Exploring a minibinder's interface with HPr

Target, phosphocarrier protein HPr from a Clostridiales bacterium: MIKRKVTLGGTVPFTAQRAQQLVALANTFSANILLQDRRGSFNGKSLLGVLSLGKLTGLEVTLIAEGMDEEAAVDALTASLESENEPSLT

Starting binder, 85 residues: SLAEEVLRGLPSPREAKNFILRLAMEFFDAGPLTPVHARILARYAVAFAKIYGGEEAEELIRDVLQFARANGLEREVIEVIEEEQ

A model of the two together, with the target as the first chain:
């Protein structure tokens, strides 16, 4: 299990499309993925879970990954969350 | 219900769930989530549960309730769930 604090980068509002891209990336890993803030823990592989975080720019979240590929998952998702413009994964 | 009719017109539980998720995406991008948005999502989640059931339906309802709660609209979803018994 790896926990990492990540601050969402960028000046562009966190859109539903960016949330979907994050979820798509998370689903390429076998590890369980959670995103935590002061309101609770949200499933990072669930679109509704990620949307529950709301508009995230400038906010700190705790990324938690547990599984065979947990290190790769944390590294990839951290890069995505800290980027101002996330590249398309499709 | 109208929500049930719409979902029964879709070819699989995957497409039915994706329809509901697309509504949530549209509502999210339109601005602050409204009571009407929360009620619509709840009606579709309940309709999904009536048609398909199972752990996927339970998870969807839980996710919709959590999404609404994060936006201060948990009561609107609970009211729909209780109404649809």
């Amino acid at each position: 299990m790896i926990k990492r604090k990540v601050t969402l980068g960028g000046t562009v509002p966190f859109t539903a499309q960016r949330a979907q891209q994050l979820v798509a990336l998370a689903n390429t890993f076998s590890a369980n993925i959670l995103l935590q803030d002061r309101r609770g823990s949200f499933n990072g592989k669930s679109l509704l879970g990620v949307l529950s975080l709301g508009k995230l720019t400038g906010l700190e979240v705790t990324l938690i990954a547990e599984g065979m590929d947990e290190e790769a998952a944390v590294d990839a998702l951290t890069a995505s969350l800290e980027s101002e413009n996330e590249p398309s994964l499709t | 219900s109208l929500a049930e009719e719409v979902l029964r017109g879709l070819p699989s539980p995957r497409e039915a769930k994706n329809f509901i998720l697309r509504l949530a995406m549209e509502f999210f991008d339109a601005g602050p989530l409204t009571p009407v948005h929360a009620r619509i999502l709840a009606r579709y989640a309940v309709a999904f549960a009536k048609i398909y059931g199972g752990e996927e339906a339970e998870e969807l309802i839980r996710d919709v309730l959590q999404f609404a709660r994060a936006n201060g609209l948990e009561r609107e979803v609970i009211e729909v769930i209780e109404e649809e018994q």

The binder's helix 2 lies against HPr's Phe14 to Ala16, Gln20 and the stretch from Leu47 to Lys55. Its helix 4 meets HPr's Ser41, Phe42, Ser46, Leu48, Leu51 and Ser52. All structures and binding outcomes here are computed, with none measured in the lab. Substitutions are always in the binder, and each candidate is built on and compared with the current lead, initially the starting design.

What does Phe28Leu + Asp63Ala do? Phe28 rests against HPr's Phe14, Thr15, Ala16, Leu51, Gly54 and Lys55, while Asp63 hydrogen-bonds to target Ser46.

Prediction: A large loss, with no reliable pose. Losing the broad ring, the hydrogen bond or both may be responsible.

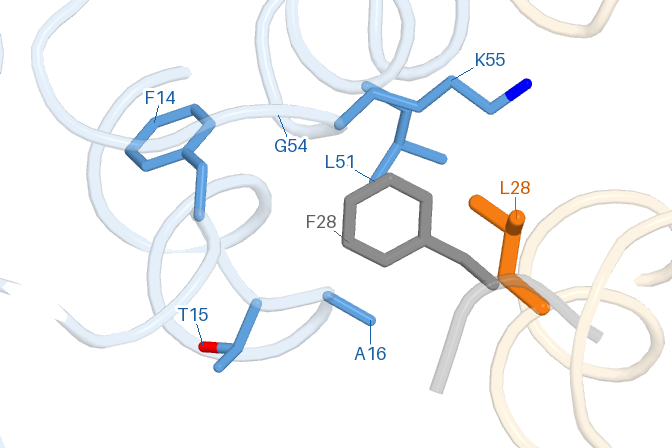
Phe28Leu beside target Phe14, Leu51 and Lys55, with the old side chain gray, the new orange and target residues blue. These views use one predicted model apiece and draw its polar contacts as dashes; only those that persist from model to model count as bonds in the text.

How does Asp29Glu + Leu60Val fare? Asp29 hydrogen-bonds to the backbone of HPr's Ala16; Leu60 grazes target Leu48.

Prediction: It ranks far lower. Glu29 keeps the bond, Val60 makes no lasting contact, and Phe28 leaves target Phe14, although new packing appears elsewhere. These shifts hardly explain so large a drop.

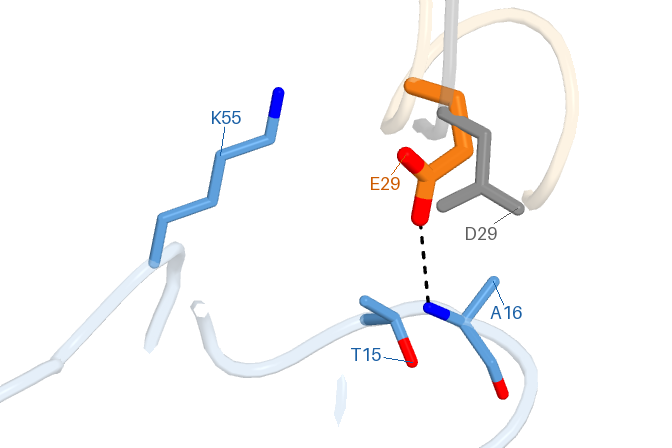
Asp29Glu near target Thr15, Ala16 and Lys55.

What about Ala24Lys + Val64Leu + Gln66Asp + Phe67Asp? Ala24 and Val64 skim HPr's Leu48, Gln66 bonds to its Ser41 backbone, and Phe67 covers its Leu48, Leu51 and Ser52.

Prediction: The loss is large and the pose uncertain. Charges at 24 and 67 probably suit the target's leucines poorly, since burying a charge strips away its water.

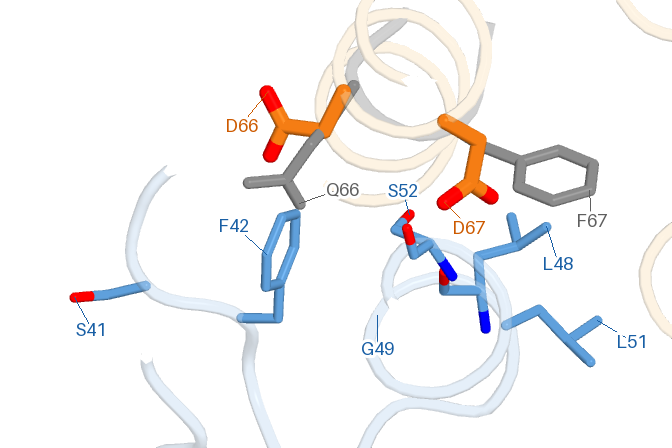
Phe67Asp and Gln66Asp, overlaid on the earlier pose, near target Phe42, Leu48 and Leu51.

And Phe67Tyr + Ala70Val? Phe67 lies on the same leucines, and Ala70 touches HPr's Ser52.

Prediction: A gain, making this the current lead. Tyr67 preserves the ring's contacts, Val70 adds target Phe42, and Leu21 reaches target Leu47. Fuller hydrophobic packing plausibly helps, though neither substitution is tested alone.

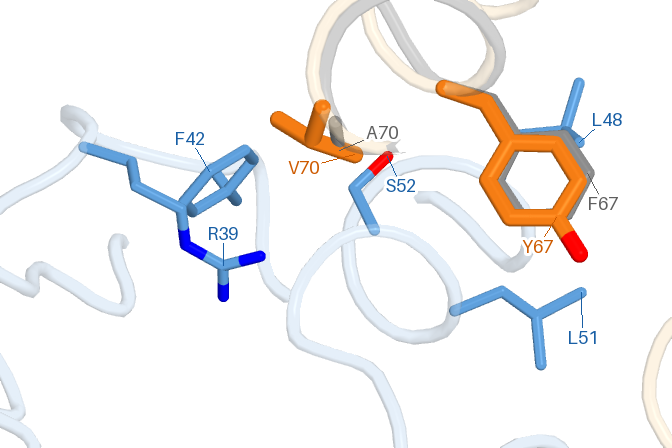
Phe67Tyr and Ala70Val beside target Phe42, Leu48, Leu51 and Ser52.

What follows from Leu21Arg + Met25Lys + Gln66Met + Tyr67Phe? Leu21 touches HPr's Leu47 and Leu48, and Met25 its Ala16, Gln20 and Leu47. Gln66 bonds to target Ser41, and Tyr67 covers target Leu48 and Leu51.

Prediction: This ranks much lower, without a dependable pose. Two positive charges beside target Leu47 may be costly, as may losing Gln66's hydrogen bond.

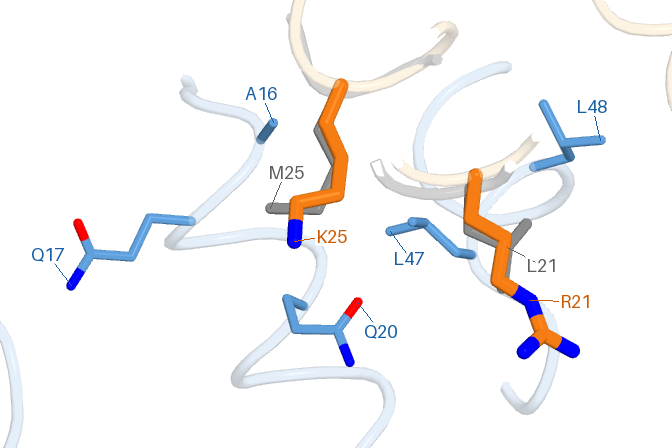
Met25Lys and Leu21Arg near target Gln20, Leu47 and Leu48.

Where does Met25Arg + Phe28Tyr + Ala49Ser + Val70Ala land? Met25 and Phe28 flank HPr's Ala16, Val70 meets its Phe42 and Ser52, and Ala49 is outside the interface.

Prediction: Far lower, despite new hydrogen bonds to the target's Gln20 (from Arg25), Phe14 (Tyr28) and Arg39 (Ala70). Position 28 loses target Lys55 and Leu21 loses target Leu47, so poorer packing may outweigh those bonds.

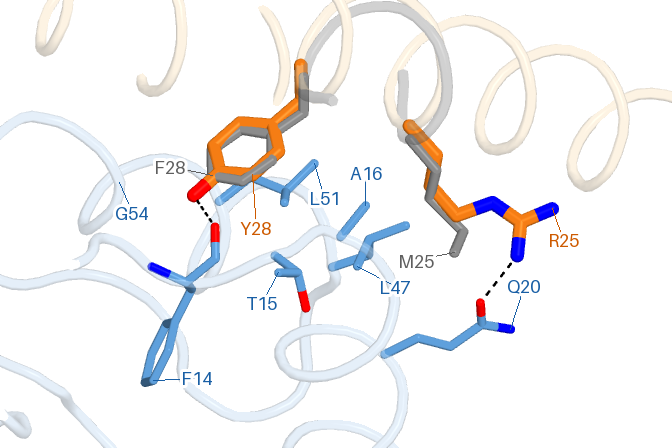
Phe28Tyr and Met25Arg near target Phe14, Ala16, Gln20 and Leu47.

What happens with Val64His + Val70Glu? Val64 only brushes HPr's Leu48, while Val70 sits on its Phe42 and Ser52.

Prediction: A large loss. Glu70 forms a salt bridge with target Arg39, and His64 presses on target Leu48. The bridge may not repay the cost of placing polar groups against hydrophobic surface.

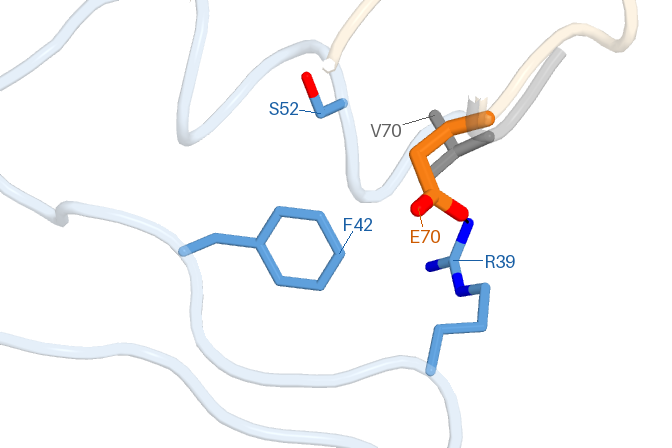
Val70Glu beside target Arg39, Phe42 and Ser52.

How about Leu21Phe + Ala24Ile + Phe28Ile + Asp29Asn? Leu21 and Ala24 face HPr's leucines, Phe28 spans its Phe14 to Lys55 patch, and Asp29 bonds to its Ala16.

Prediction: The candidate ranks far lower. Ile24 packs against target Leu47 and Leu48, but Ile28 keeps only target Ala16 and Leu51, and Asn29 loses the bond. A branched side chain probably cannot replace the flat ring.

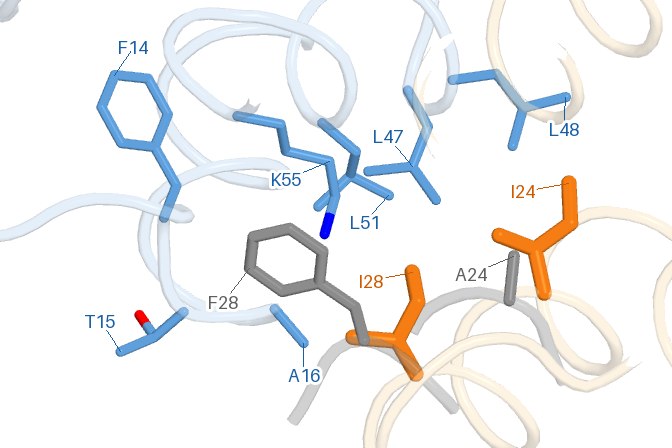
Phe28Ile and Ala24Ile near target Ala16, Leu47, Leu48 and Leu51.

What does Ala24Arg + Leu60Tyr + Asp63Leu + Arg69Lys bring? Ala24 and Leu60 graze HPr's Leu48, Asp63 bonds to its Ser46, and Arg69 has no stable contact.

Prediction: A large loss, with no trustworthy pose. Leucine cannot accept the serine's hydrogen bond, and the bulkier residues may crowd the interface.

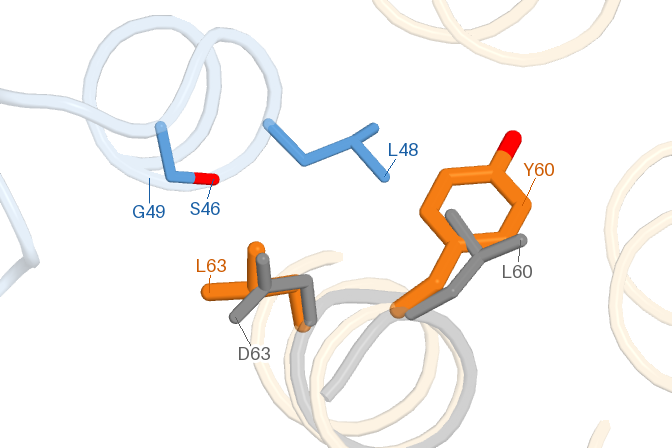
Asp63Leu and Leu60Tyr, overlaid on the earlier pose, near target Ser46 and Leu48.

And Phe28Val + Val70Glu? Phe28 covers the patch around HPr's Ala16 and Leu51; Val70 meets its Phe42 and Ser52.

Prediction: It ranks much lower, and its placement is uncertain. Valine is probably too small for the ring's site, though Glu70 may contribute too.

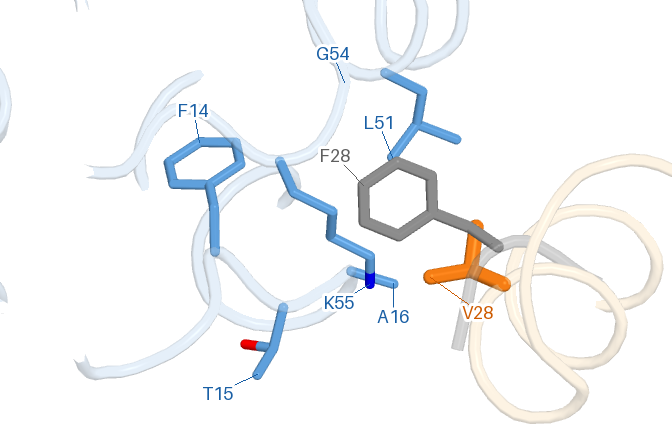
Phe28Val, overlaid on the earlier pose, near target Phe14, Ala16 and Leu51.

What comes of Leu2Tyr + Phe28His + Glu82Arg + Glu83Arg? Only Phe28 steadily touches HPr, including a backbone hydrogen bond to its Lys55.

Prediction: This ranks higher and becomes the current lead, with all four substitutions carried forward. His28 keeps most of the packing and bonds to target Phe14's backbone, while Gly31 gains a backbone bond to target Lys55. A polar ring may suit this site, but the distant substitutions, which also make the binder less negative, could matter.

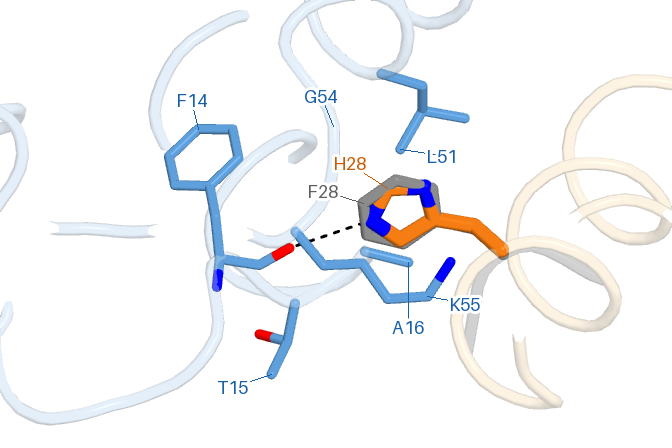
Phe28His beside target Phe14, Ala16, Leu51 and Lys55.

How does Leu21Phe + His28Tyr + Tyr67Phe + Arg69Tyr compare? Leu21 and Tyr67 touch HPr's leucines, while His28 and Arg69 bond to the backbones of its Phe14 and Arg39, respectively.

Prediction: A loss. Packing persists and Tyr28 adds a bond to target Gly54, but the bonds from positions 69 and 31 disappear, which may account for the decline.

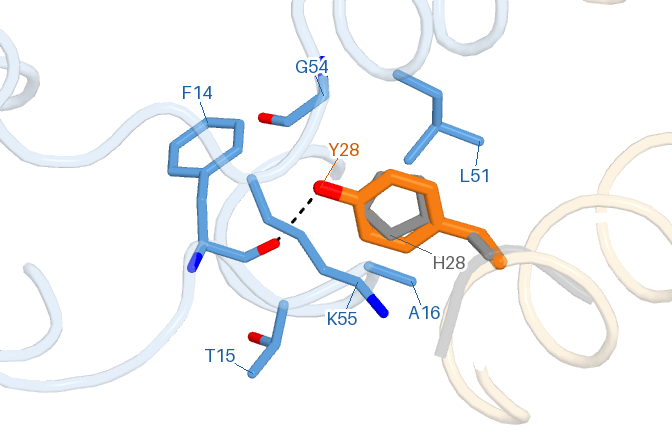
His28Tyr near target Phe14, Gly54 and Lys55.

What about Glu15Ala + His28Phe? Glu15 makes no steady contact, and His28 bonds to HPr's Phe14.

Prediction: Essentially no change, so the current lead stays. Phe28 packs against target Phe14 instead of bonding to it, and Gly31's bond goes. The two rings seem comparable, cautioning against crediting histidine alone for the earlier gain.

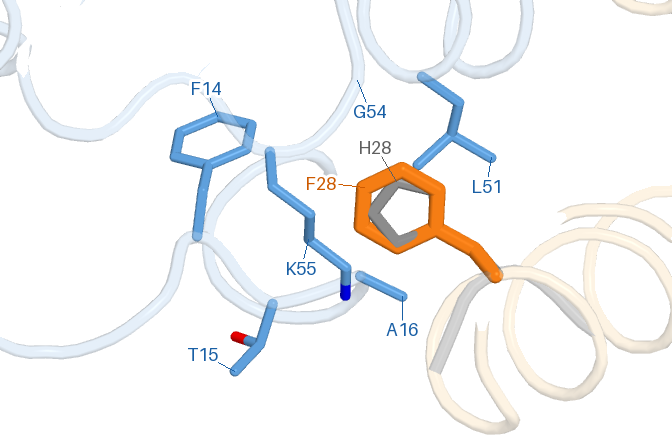
His28Phe near target Phe14, Ala16 and Leu51.

What is the effect of Ala24Met + Pro32Asp? Ala24 lightly touches HPr's Leu48 and Leu51, and Pro32, in a loop, its Lys55.

Prediction: The loss is large. Met24 packs on both leucines, and Asp32 makes no stable contact. Crowding or a loosened loop is possible, but the contacts do not settle it.

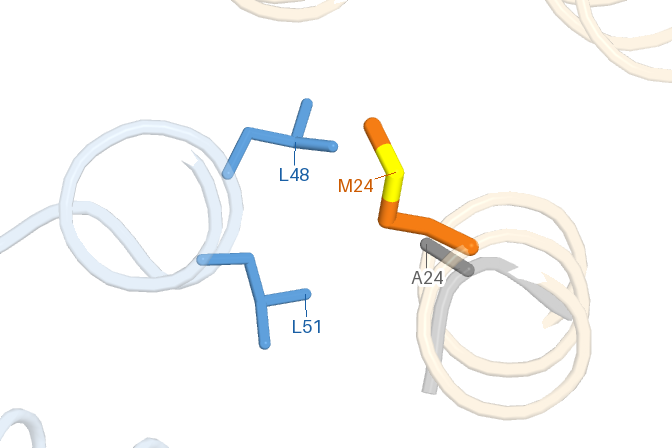
Ala24Met beside target Leu48 and Leu51.

Where does Leu21Met + Met25Ile + His28Ile + Asp63Trp rank? Leu21 and Met25 share HPr's Leu47, His28 bonds to its Phe14, and Asp63 to its Ser46.

Prediction: Far lower, with no convincing pose. Losing both the ring and the aspartate again is a likely cause.

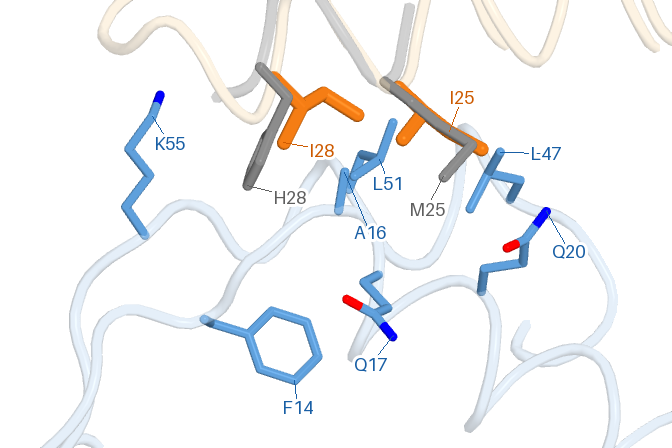
His28Ile and Met25Ile, overlaid on the earlier pose, near target Ala16, Leu47 and Leu51.

And Glu5Arg + Leu21Asp? Glu5 is away from the interface, while Leu21 touches HPr's Leu47 and Leu48.

Prediction: It ranks about level, and the current lead stays. Asp21 retains target Leu47, and Ala24 picks up target Leu48, perhaps compensating. Position 21 apparently need not be hydrophobic.

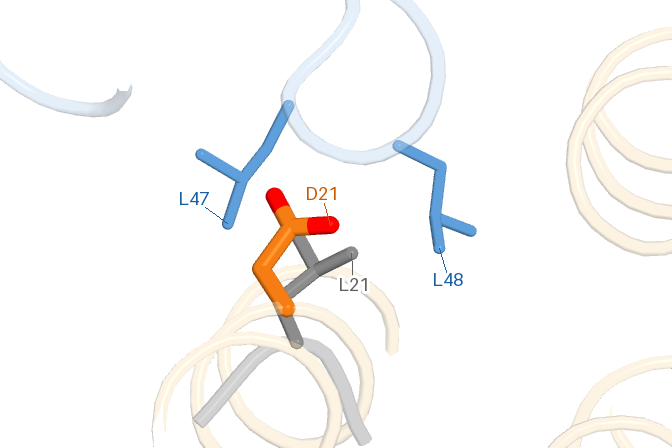
Leu21Asp near target Leu47 and Leu48.

The best design overall carries Leu2Tyr + Phe28His + Phe67Tyr + Ala70Val + Glu82Arg + Glu83Arg. It ranks higher than the start, with a confidently predicted interface.

Final binder: SYAEEVLRGLPSPREAKNFILRLAMEFHDAGPLTPVHARILARYAVAFAKIYGGEEAEELIRDVLQYARVNGLEREVIEVIRREQ

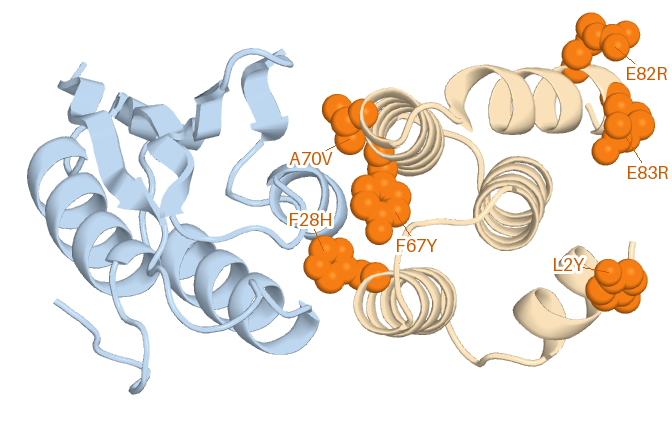
The final complex, with HPr pale blue, the binder pale orange and side chains that differ from the start as orange spheres.

What does HPr want from a binder? The predictions favor a histidine or phenylalanine ring at binder position 28, between target Phe14 and Lys55, and an aromatic residue at 67 over target Leu48 and Leu51, best paired here as Tyr67 with Val70 against target Phe42. They favor keeping Met25 for packing and a small Ala24, along with the hydrogen bonds from Asp29, Asp63, Gln66 and Arg69 to target Ala16, Ser46, Ser41 and Arg39, respectively. Position 21 appears more tolerant.

Aliphatic residues at 28, bulk at 24, positive charge at 25, glutamate at 70 and replacements for Asp63 all accompany large predicted losses. Because substitutions always come in groups, these preferences remain inferences, and an extra hydrogen bond or salt bridge does not by itself ensure a predicted gain.